# Mutating a minibinder against dTDP-glucose pyrophosphorylase

The target was dTDP-glucose pyrophosphorylase from Lactobacillaceae, possibly a single domain of it: MDKVILDPNILRKYTLNKYIEAERKNRYIAADLKRKATAYARDVFLQAITYNVSFSWPTKLKFDWYLPDRRIDPDNWTFTQKFIFDGMQRAQIGKRVFLDNDNVKNIKGFDHDFYVDKENPRLEIYEMEVVHEI

The starting design was a minibinder of 75 residues: QNLWFYMEYLSHYPEERLIKAYNEVFEEYEELKEKLKSDKLSKDERIDLEDRIKALKIMLKVLEEYIEKKRKEKQ

The two are predicted to dock like this:
């Protein structure tokens, strides 16, 4: 199963609380935070395209979080999904784009599970296997 | 400073595959530099293109390093 790996130690800069704090300070700080988070995600999915890692849209997505510790709540982590989808849409090499649009047509759902792995912190994103049971 | 490269994939790729990836990234890099010349870009579009070009330059440098590594392994 092909998967894309992101770094929670980078994503922790862009959690919900970080974004709210930036918005309260001023719009330029919030805009800069959004740009940086989106750019990080874009660069990860650019590598995925280059290495022929792709998702078959439409699909459901699984997010497996291996966190470095328990200090940040799950809802703060899942907020970063906004920037991850924006990054997928901005990741393009030639005519190949990782995700052309983050709408209900392409994204049928997503699940998030959380674990702790201090030795190898990571976020793994992959297609959920197509099982049409239930 | 970038951990977004998945190093396991690169270390297993043969030289031919790395060269193909390099050429694809280089073509996109050149295409975006050409788009940057347009007078029709908004401020946000220009910033986005500049960021994408920077990312592609880093990818080219990393691929070049791995291509050189593979060539030395053949000696």
């Amino acid at each position: 199963m092909d998967k894309v790996i992101l770094d929670p130690n980078i994503l922790r800069k862009y959690t919900l609380n970080k974004y709210i704090e930036a918005e309260r300070k001023n719009r330029y700080i919030a805009a800069d935070l959004k740009r940086k988070a989106t750019a990080y995600a874009r660069d990860v999915f650019l590598q995925a395209i280059t290495y022929n890692v792709s998702f078959s849209w439409p699909t459901k997505l699984k997010f497996d979080w291996y966190l470095p510790d328990r200090r940040i709540d799950p809802d703060n982590w899942t907020f970063t999904q906004k920037f991850i989808f924006d990054g997928m849409q901005r990741a393009q090499i030639g005519k190949r784009v990782f995700l052309d649009n983050d709408n209900v047509k392409n994204i049928k759902g997503f699940d998030h599970d959380f674990y702790v792995d201090k030795e190898n912190p990571r976020l793994e994103i992959y297609e959920m296997e197509v099982v049409h049971e239930i | 400073q970038n951990l977004w490269f998945y190093m396991e994939y690169l270390s297993h790729y043969p030289e031919e595959r790395l060269i193909k990836a390099y050429n694809e990234v280089f073509e996109e890099y050149e295409e975006l530099k050409e788009k940057l010349k347009s007078d029709k870009l908004s401020k946000d579009e220009r910033i986005d293109l500049e960021d994408r070009i920077k990312a592609l330059k880093i990818m080219l440098k990393v691929l070049e390093e791995y291509i050189e590594k593979k060539r030395k392994e053949k000696q």

The site on the target combined a helical face (Val44, Gln47, Thr50 and Tyr51), a strand residue (Ile5) and loop residues (Asp2, Lys3, Asn52, Val53, Ile93, Gly94 and Arg96). Every structure and binding effect described here was computed, and none was measured.

Each round was compared with the parent sequence, meaning the best design up to that point.

## Round 1: Y6F/I47L

We began with Y6F/I47L, which was predicted to strengthen binding greatly. In the binder's first helix, Tyr6 had only grazed target Ile5 and Gln47, whereas Phe6, the same ring without a hydroxyl, settled against Gln47 and Tyr51. In the third helix, Leu47 gave up the faint contact Ile47 had made with target Arg35. Binder Leu10 also left target Tyr51.

Better seating of the ring may have helped, but neither mutation was tested alone. Both entered the parent sequence.

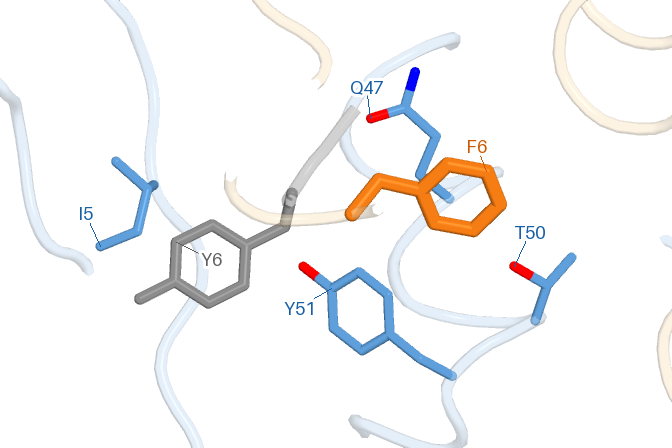
Y6F is shown near target Ile5, Gln47, Thr50 and Tyr51, with the old side chain gray, the new one orange and the target's residues blue. Each close-up shows one of several predicted models, with close polar atoms joined by dashes; the text follows the consensus of the predictions, so the two can differ.

## Round 2: Y13F

Y13F was predicted to weaken binding. Tyr13, in the loop after the binder's first helix, had both rested against target Tyr51 and hydrogen-bonded to its backbone. Phenylalanine kept the ring contact but lost the bond, suggesting that the hydroxyl helped anchor this loop. Tyr13 stayed.

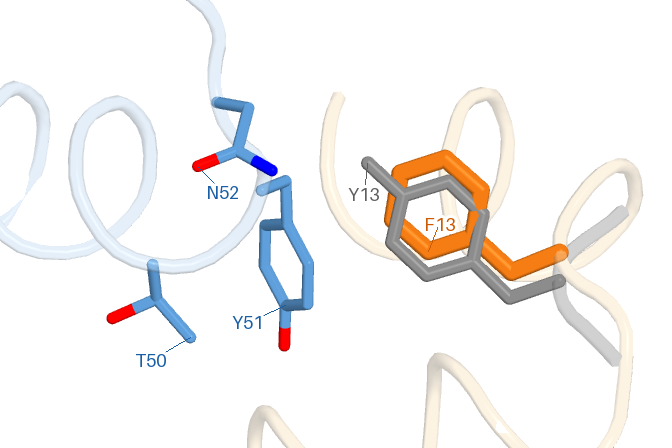
Y13F is shown with target Thr50, Tyr51 and Asn52.

## Round 3: V25N/E28S

The prediction for V25N/E28S, both in the binder's second helix, was severely damaging. Val25 had lightly touched target Thr50 and Ile93, while Glu28 had lain against Ile93 and hydrogen-bonded to the Gly94 backbone. The variant could not be placed reliably on the target. Serine may have been too short to reach that loop, or asparagine too polar for its surroundings. Neither was kept.

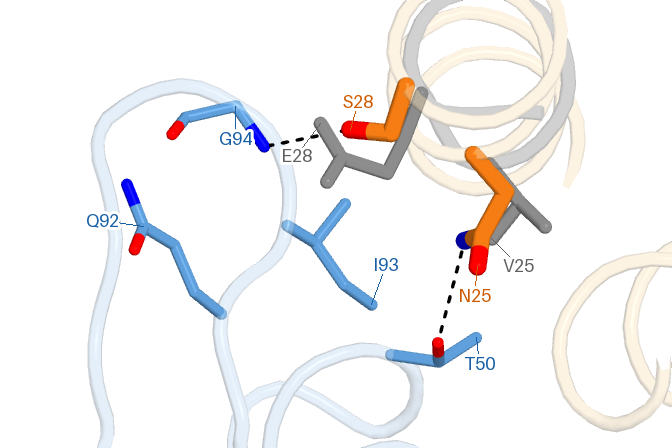
V25N and E28S appear beside target Thr50, Gln92, Ile93 and Gly94.

## Round 4: L3Q

Next came L3Q, predicted to be damaging. Leu3, early in the binder's first helix, had brushed target Gln47, and glutamine found no lasting partner. Elsewhere, binder Trp4 met target Ile5, binder Tyr9 hydrogen-bonded to the target's Lys3 backbone, and binder Leu10 returned to target Tyr51. These gains left the poorer result unexplained, and the parent sequence kept Leu3.

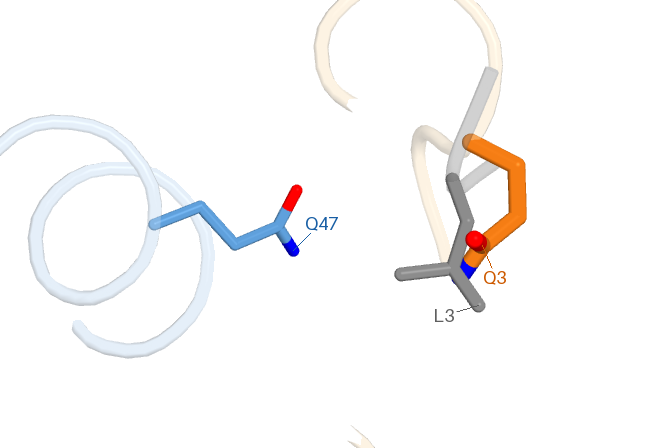
L3Q is shown next to target Gln47.

## Round 5: F5V

F5V was predicted to be advantageous. At this position in the binder's first helix, valine lay against target Ile5 just as phenylalanine had, so a small hydrophobic group was evidently enough for that contact. Nearby, binder Asn2 gained a hydrogen bond to the backbone of Ile5, and binder Phe6 reached target Thr50. The benefit may have come from this adjustment of the neighbours. Val5 was carried forward.

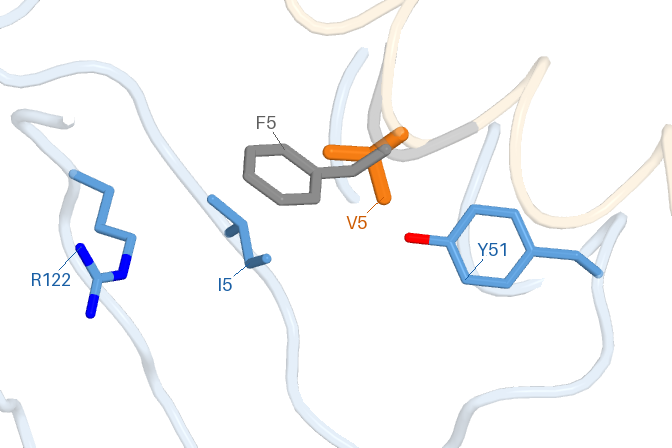
F5V is drawn with target Ile5, Tyr51 and Arg122.

## Round 6: Y9K/L47I

With Y9K/L47I, binding was predicted to weaken sharply. Tyr9, in the binder's first helix, had nestled against target Tyr51 and Val53, while binder Leu47 had no persistent contact. No dependable bound structure emerged for the variant. A flexible, charged lysine plausibly suited that hydrophobic patch poorly, although the return to Ile47 could also have contributed. Both mutations were dropped.

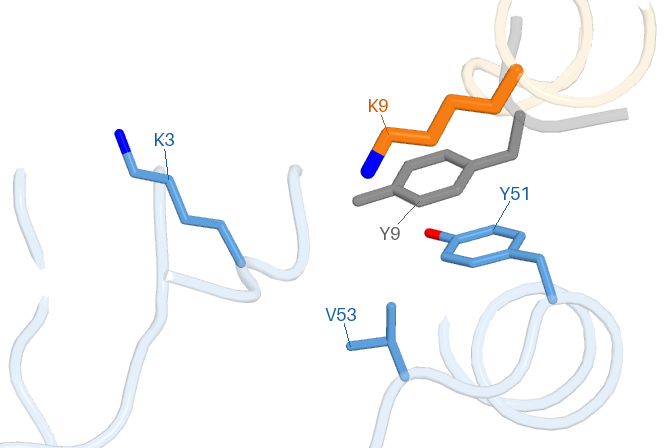
Y9K is shown near target Lys3, Tyr51 and Val53, with the variant laid onto the earlier design's pose.

## Round 7: Y13H

Y13H came out as damaging in the prediction. Histidine in the binder's loop retained neither the ring contact with target Tyr51 nor the hydrogen bond to its backbone. Although it can form hydrogen bonds, histidine is shorter than tyrosine and probably could not present a donor in the same place. The parent sequence was unchanged.

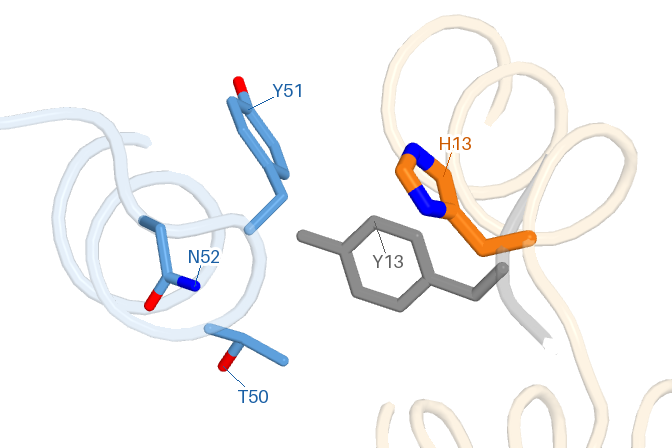
Y13H appears alongside target Thr50, Tyr51 and Asn52.

## Round 8: D48E

D48E was predicted to weaken binding substantially. From the binder's third helix, Asp48 had formed salt bridges with target Arg42 and Arg90, but glutamate held only Arg90. The charge was the same, so the extra methylene presumably moved the carboxylate away from where both arginines could share it. Asp48 was retained.

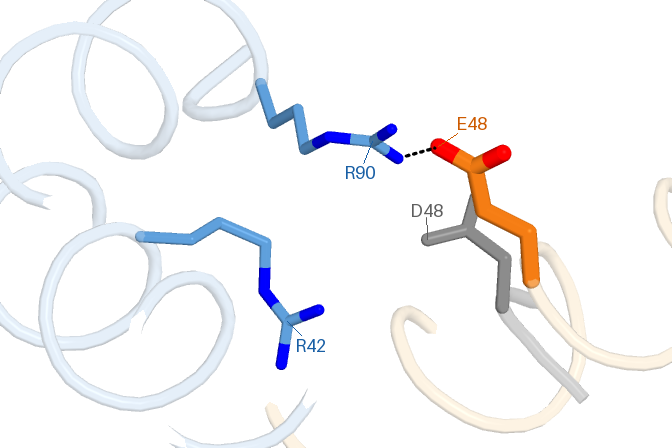
D48E is shown with target Arg42 and Arg90.

## Round 9: V25S/D48Q

A large loss of binding was predicted for V25S/D48Q. Binder Val25 had sat against target Thr50, and binder Asp48 had paired with target Arg42 and Arg90. The variant's position on the target was uncertain. Serine offers less nonpolar surface than valine, and neutral glutamine cannot make a salt bridge, so either could have been responsible. Neither went forward.

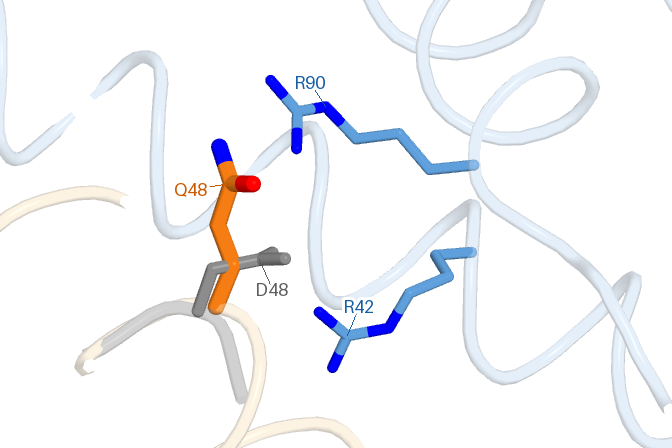
D48Q is drawn near target Arg42 and Arg90, with the variant superimposed on the earlier design's pose.

## Round 10: L3Y/Y9W

L3Y/Y9W was predicted to be highly damaging. In the binder's first helix, Leu3 had skimmed target Gln47, and Tyr9 had leaned on target Tyr51 and Val53. Both side chains grew, and the modelling found no trustworthy arrangement of the complex. Crowding was a possible cause, though it could not be assigned to either position. The parent sequence stood.

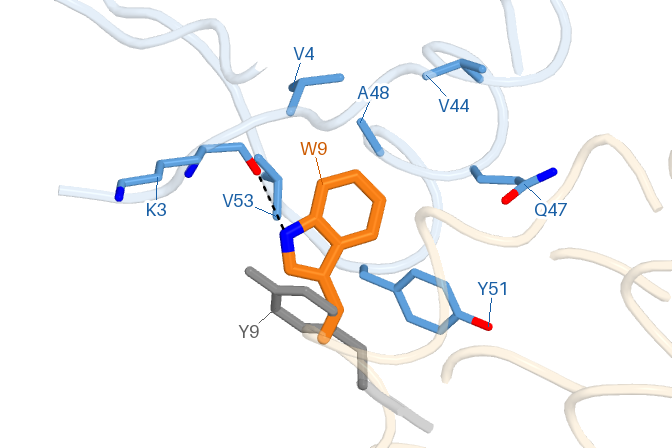
Y9W is shown among target Lys3, Val4, Val44, Gln47, Ala48, Tyr51 and Val53.

## Round 11: R17S/L47W

For R17S/L47W, the prediction was much weaker binding. Serine, in the binder's second helix, lost the slight contact Arg17 had made with target Asn52. Binder Trp47 reached target Arg35, which leucine had not.

The first helix changed partners too. Binder Phe6 left target Thr50, and binder Tyr9 traded target Tyr51 for a hydrogen bond to the Lys3 backbone, while binder Leu10 regained Tyr51. The new contacts may have come at the price of a poorer overall fit, and the pair was discarded.

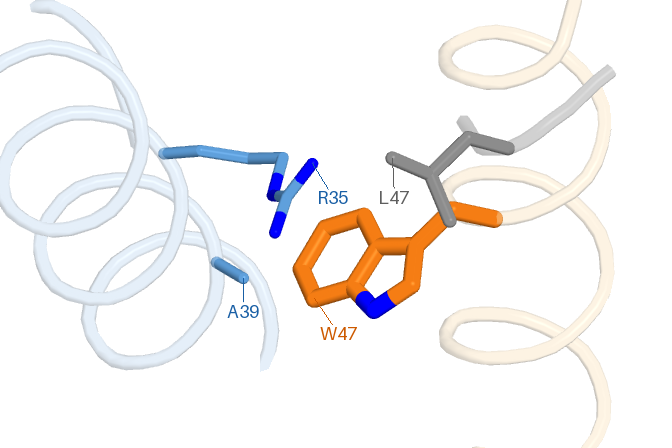
L47W appears beside target Arg35 and Ala39.

## Round 12: Y13W

Y13W was predicted to weaken binding markedly. Where binder Tyr13 had engaged both the ring and the backbone of target Tyr51, tryptophan left the whole binding mode in doubt. Its indole is bulkier and carries its donor in a different place. Together with the phenylalanine and histidine results, this suggested that the position needed tyrosine's shape as well as its hydroxyl, and Tyr13 remained.

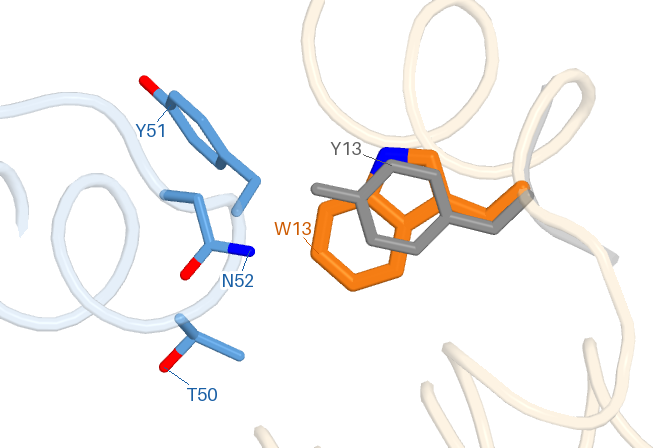
Y13W is shown with target Thr50, Tyr51 and Asn52, the variant laid onto the earlier design's pose.

## Round 13: R52T/E64K

R52T/E64K, both in the binder's third helix, was predicted to strengthen binding. Arg52 had lain against target Arg42, and threonine gave up that contact. Neither Glu64 nor Lys64 engaged the target consistently, and binder Asn2 lost a contact with target Val44.

No new contact explained the gain. Separating two positively charged arginines may have helped, but R52T was never tested alone. Both mutations joined the parent sequence.

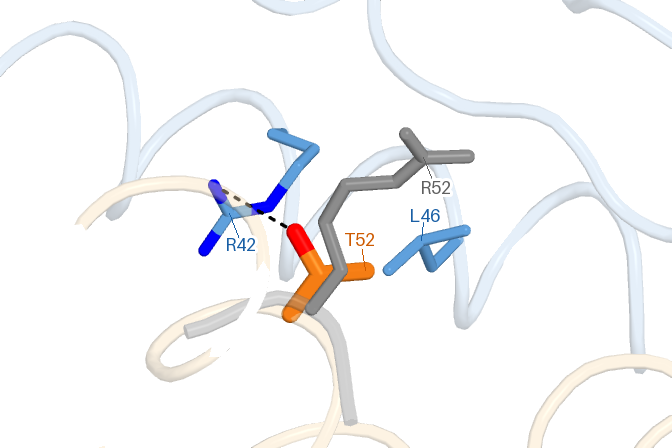
R52T is drawn next to target Arg42 and Leu46.

## Round 14: N2M

N2M was predicted to be tolerated, with binding essentially unchanged. Near the binder's N-terminus, methionine exchanged the hydrogen bond from Asn2 to the target's Ile5 backbone for a contact with target Asp7. Binder Leu56 also met target Leu46. The gains and the loss may have roughly cancelled, and Asn2 was kept.

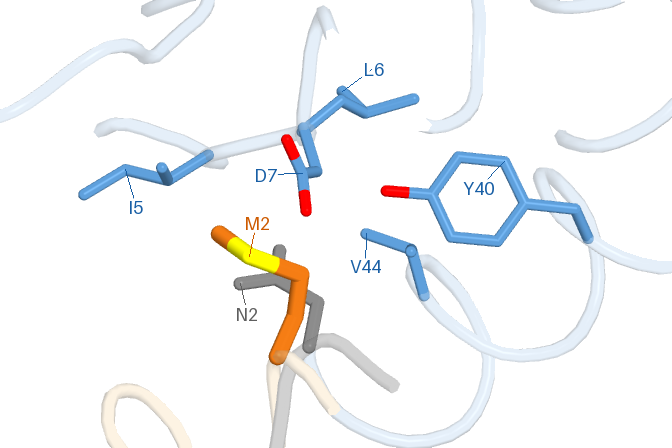
N2M is shown near target Ile5, Leu6, Asp7, Tyr40 and Val44.

## Round 15: R17G

The computed effect of R17G was very damaging. Binder Arg17 had made only glancing contact with target Asn52, yet the glycine variant could not be docked with confidence. That contact hardly explained so large a loss. Glycine may have destabilized the second helix, or arginine may have had a less direct role, which would also fit the earlier variant containing serine. Arg17 stayed.

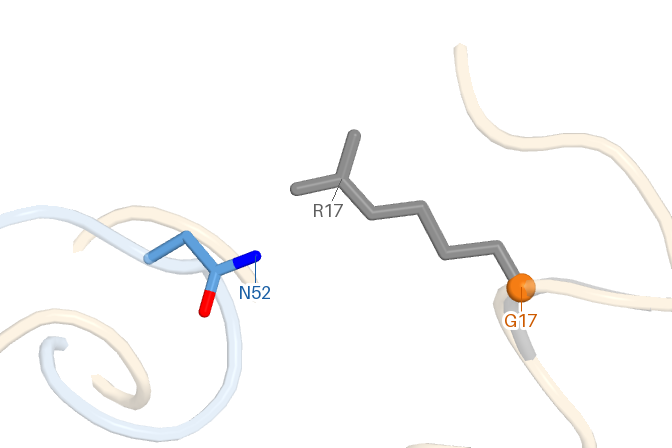
R17G is shown by target Asn52, with the variant superimposed on the earlier design's pose.

## Round 16: Y9H/E24A

Y9H/E24A was predicted to reduce binding greatly. In this parent sequence, binder Tyr9 only brushed target Asp2, Lys3 and Val53. Binder Glu24, in the second helix, lay at the edge of contact with target Arg96, its salt-bridge partner in the starting design. The variant had no reliable placement. A smaller ring or the loss of an acid near Arg96 might have mattered, but such light contacts did not settle the cause. Both mutations were set aside.

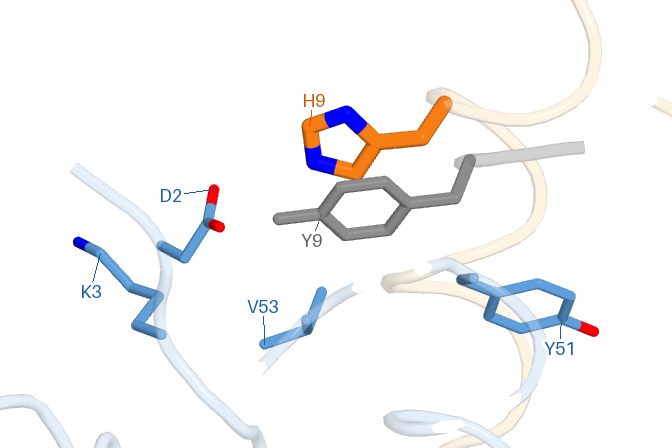
Y9H appears with target Asp2, Lys3, Tyr51 and Val53.

## Round 17: V5F/F6Y

V5F/F6Y, which restored two starting residues in the binder's first helix, was predicted to be tolerated and left binding about the same. Phe5 touched target Ile5 as valine had. Tyr6 kept the contacts of Phe6 with target Gln47 and Tyr51 and added Ala48 and Val53.

Tyrosine could therefore sit well here, and the earlier gains involving these positions probably depended on the surrounding sequence. The parent sequence kept Val5 and Phe6.

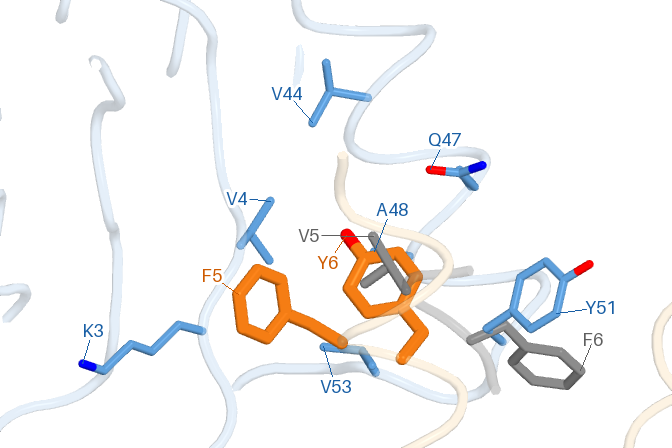
V5F/F6Y is shown near target Lys3, Val4, Val44, Gln47, Ala48, Tyr51 and Val53, with the old binder laid onto the new pose.

## The resulting design

The best design came from round 13 and carried F5V/Y6F/I47L/R52T/E64K: QNLWVFMEYLSHYPEERLIKAYNEVFEEYEELKEKLKSDKLSKDERLDLEDTIKALKIMLKVLKEYIEKKRKEKQ

It was predicted to bind far more strongly than the starting design, with a confidently modelled interface. Binder Asn2 hydrogen-bonded to the backbone of target Ile5, and binder Val5 rested against the same residue. Binder Phe6 lay against target Gln47 and Tyr51, and binder Met59 against target Thr50 and Ile93.

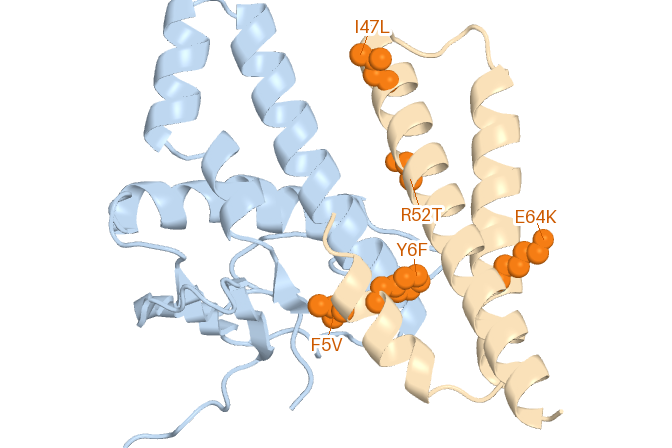
The whole final complex is shown with the target pale blue, the binder pale orange and the side chains that differ from the start as orange spheres.

## What this target wants from a binder

The predictions favored a hydrophobic side chain at binder position 5 against target Ile5, and an aromatic ring at position 6 against Gln47 and Tyr51. Val5 with Phe6 and Phe5 with Tyr6 served about equally in the end. Binder Met59 supplied nonpolar contact with target Thr50 and Ile93, though it was never varied, and position 2 accepted asparagine or methionine.

They also favored tyrosine at binder position 13, for the ring and backbone of target Tyr51, and aspartate at position 48, for target Arg42 and Arg90. These contacts were seen in earlier parent sequences and were not among the main ones in the final model, but every replacement tried there was predicted to weaken binding. Leu3 and Arg17 were likewise worth keeping despite their light contacts. Support for binder Tyr9, Glu24, Val25, Glu28, Leu47, Thr52 and Lys64 came only from paired mutations and was less certain.

The changes to avoid, on these predictions, were removing the hydroxyl at binder position 13, lengthening the acid at 48, putting glycine at 17, and probably making 25 polar or replacing the tyrosine at 9. Added contacts alone were a poor guide, since several variants gained them and were still predicted to bind less well.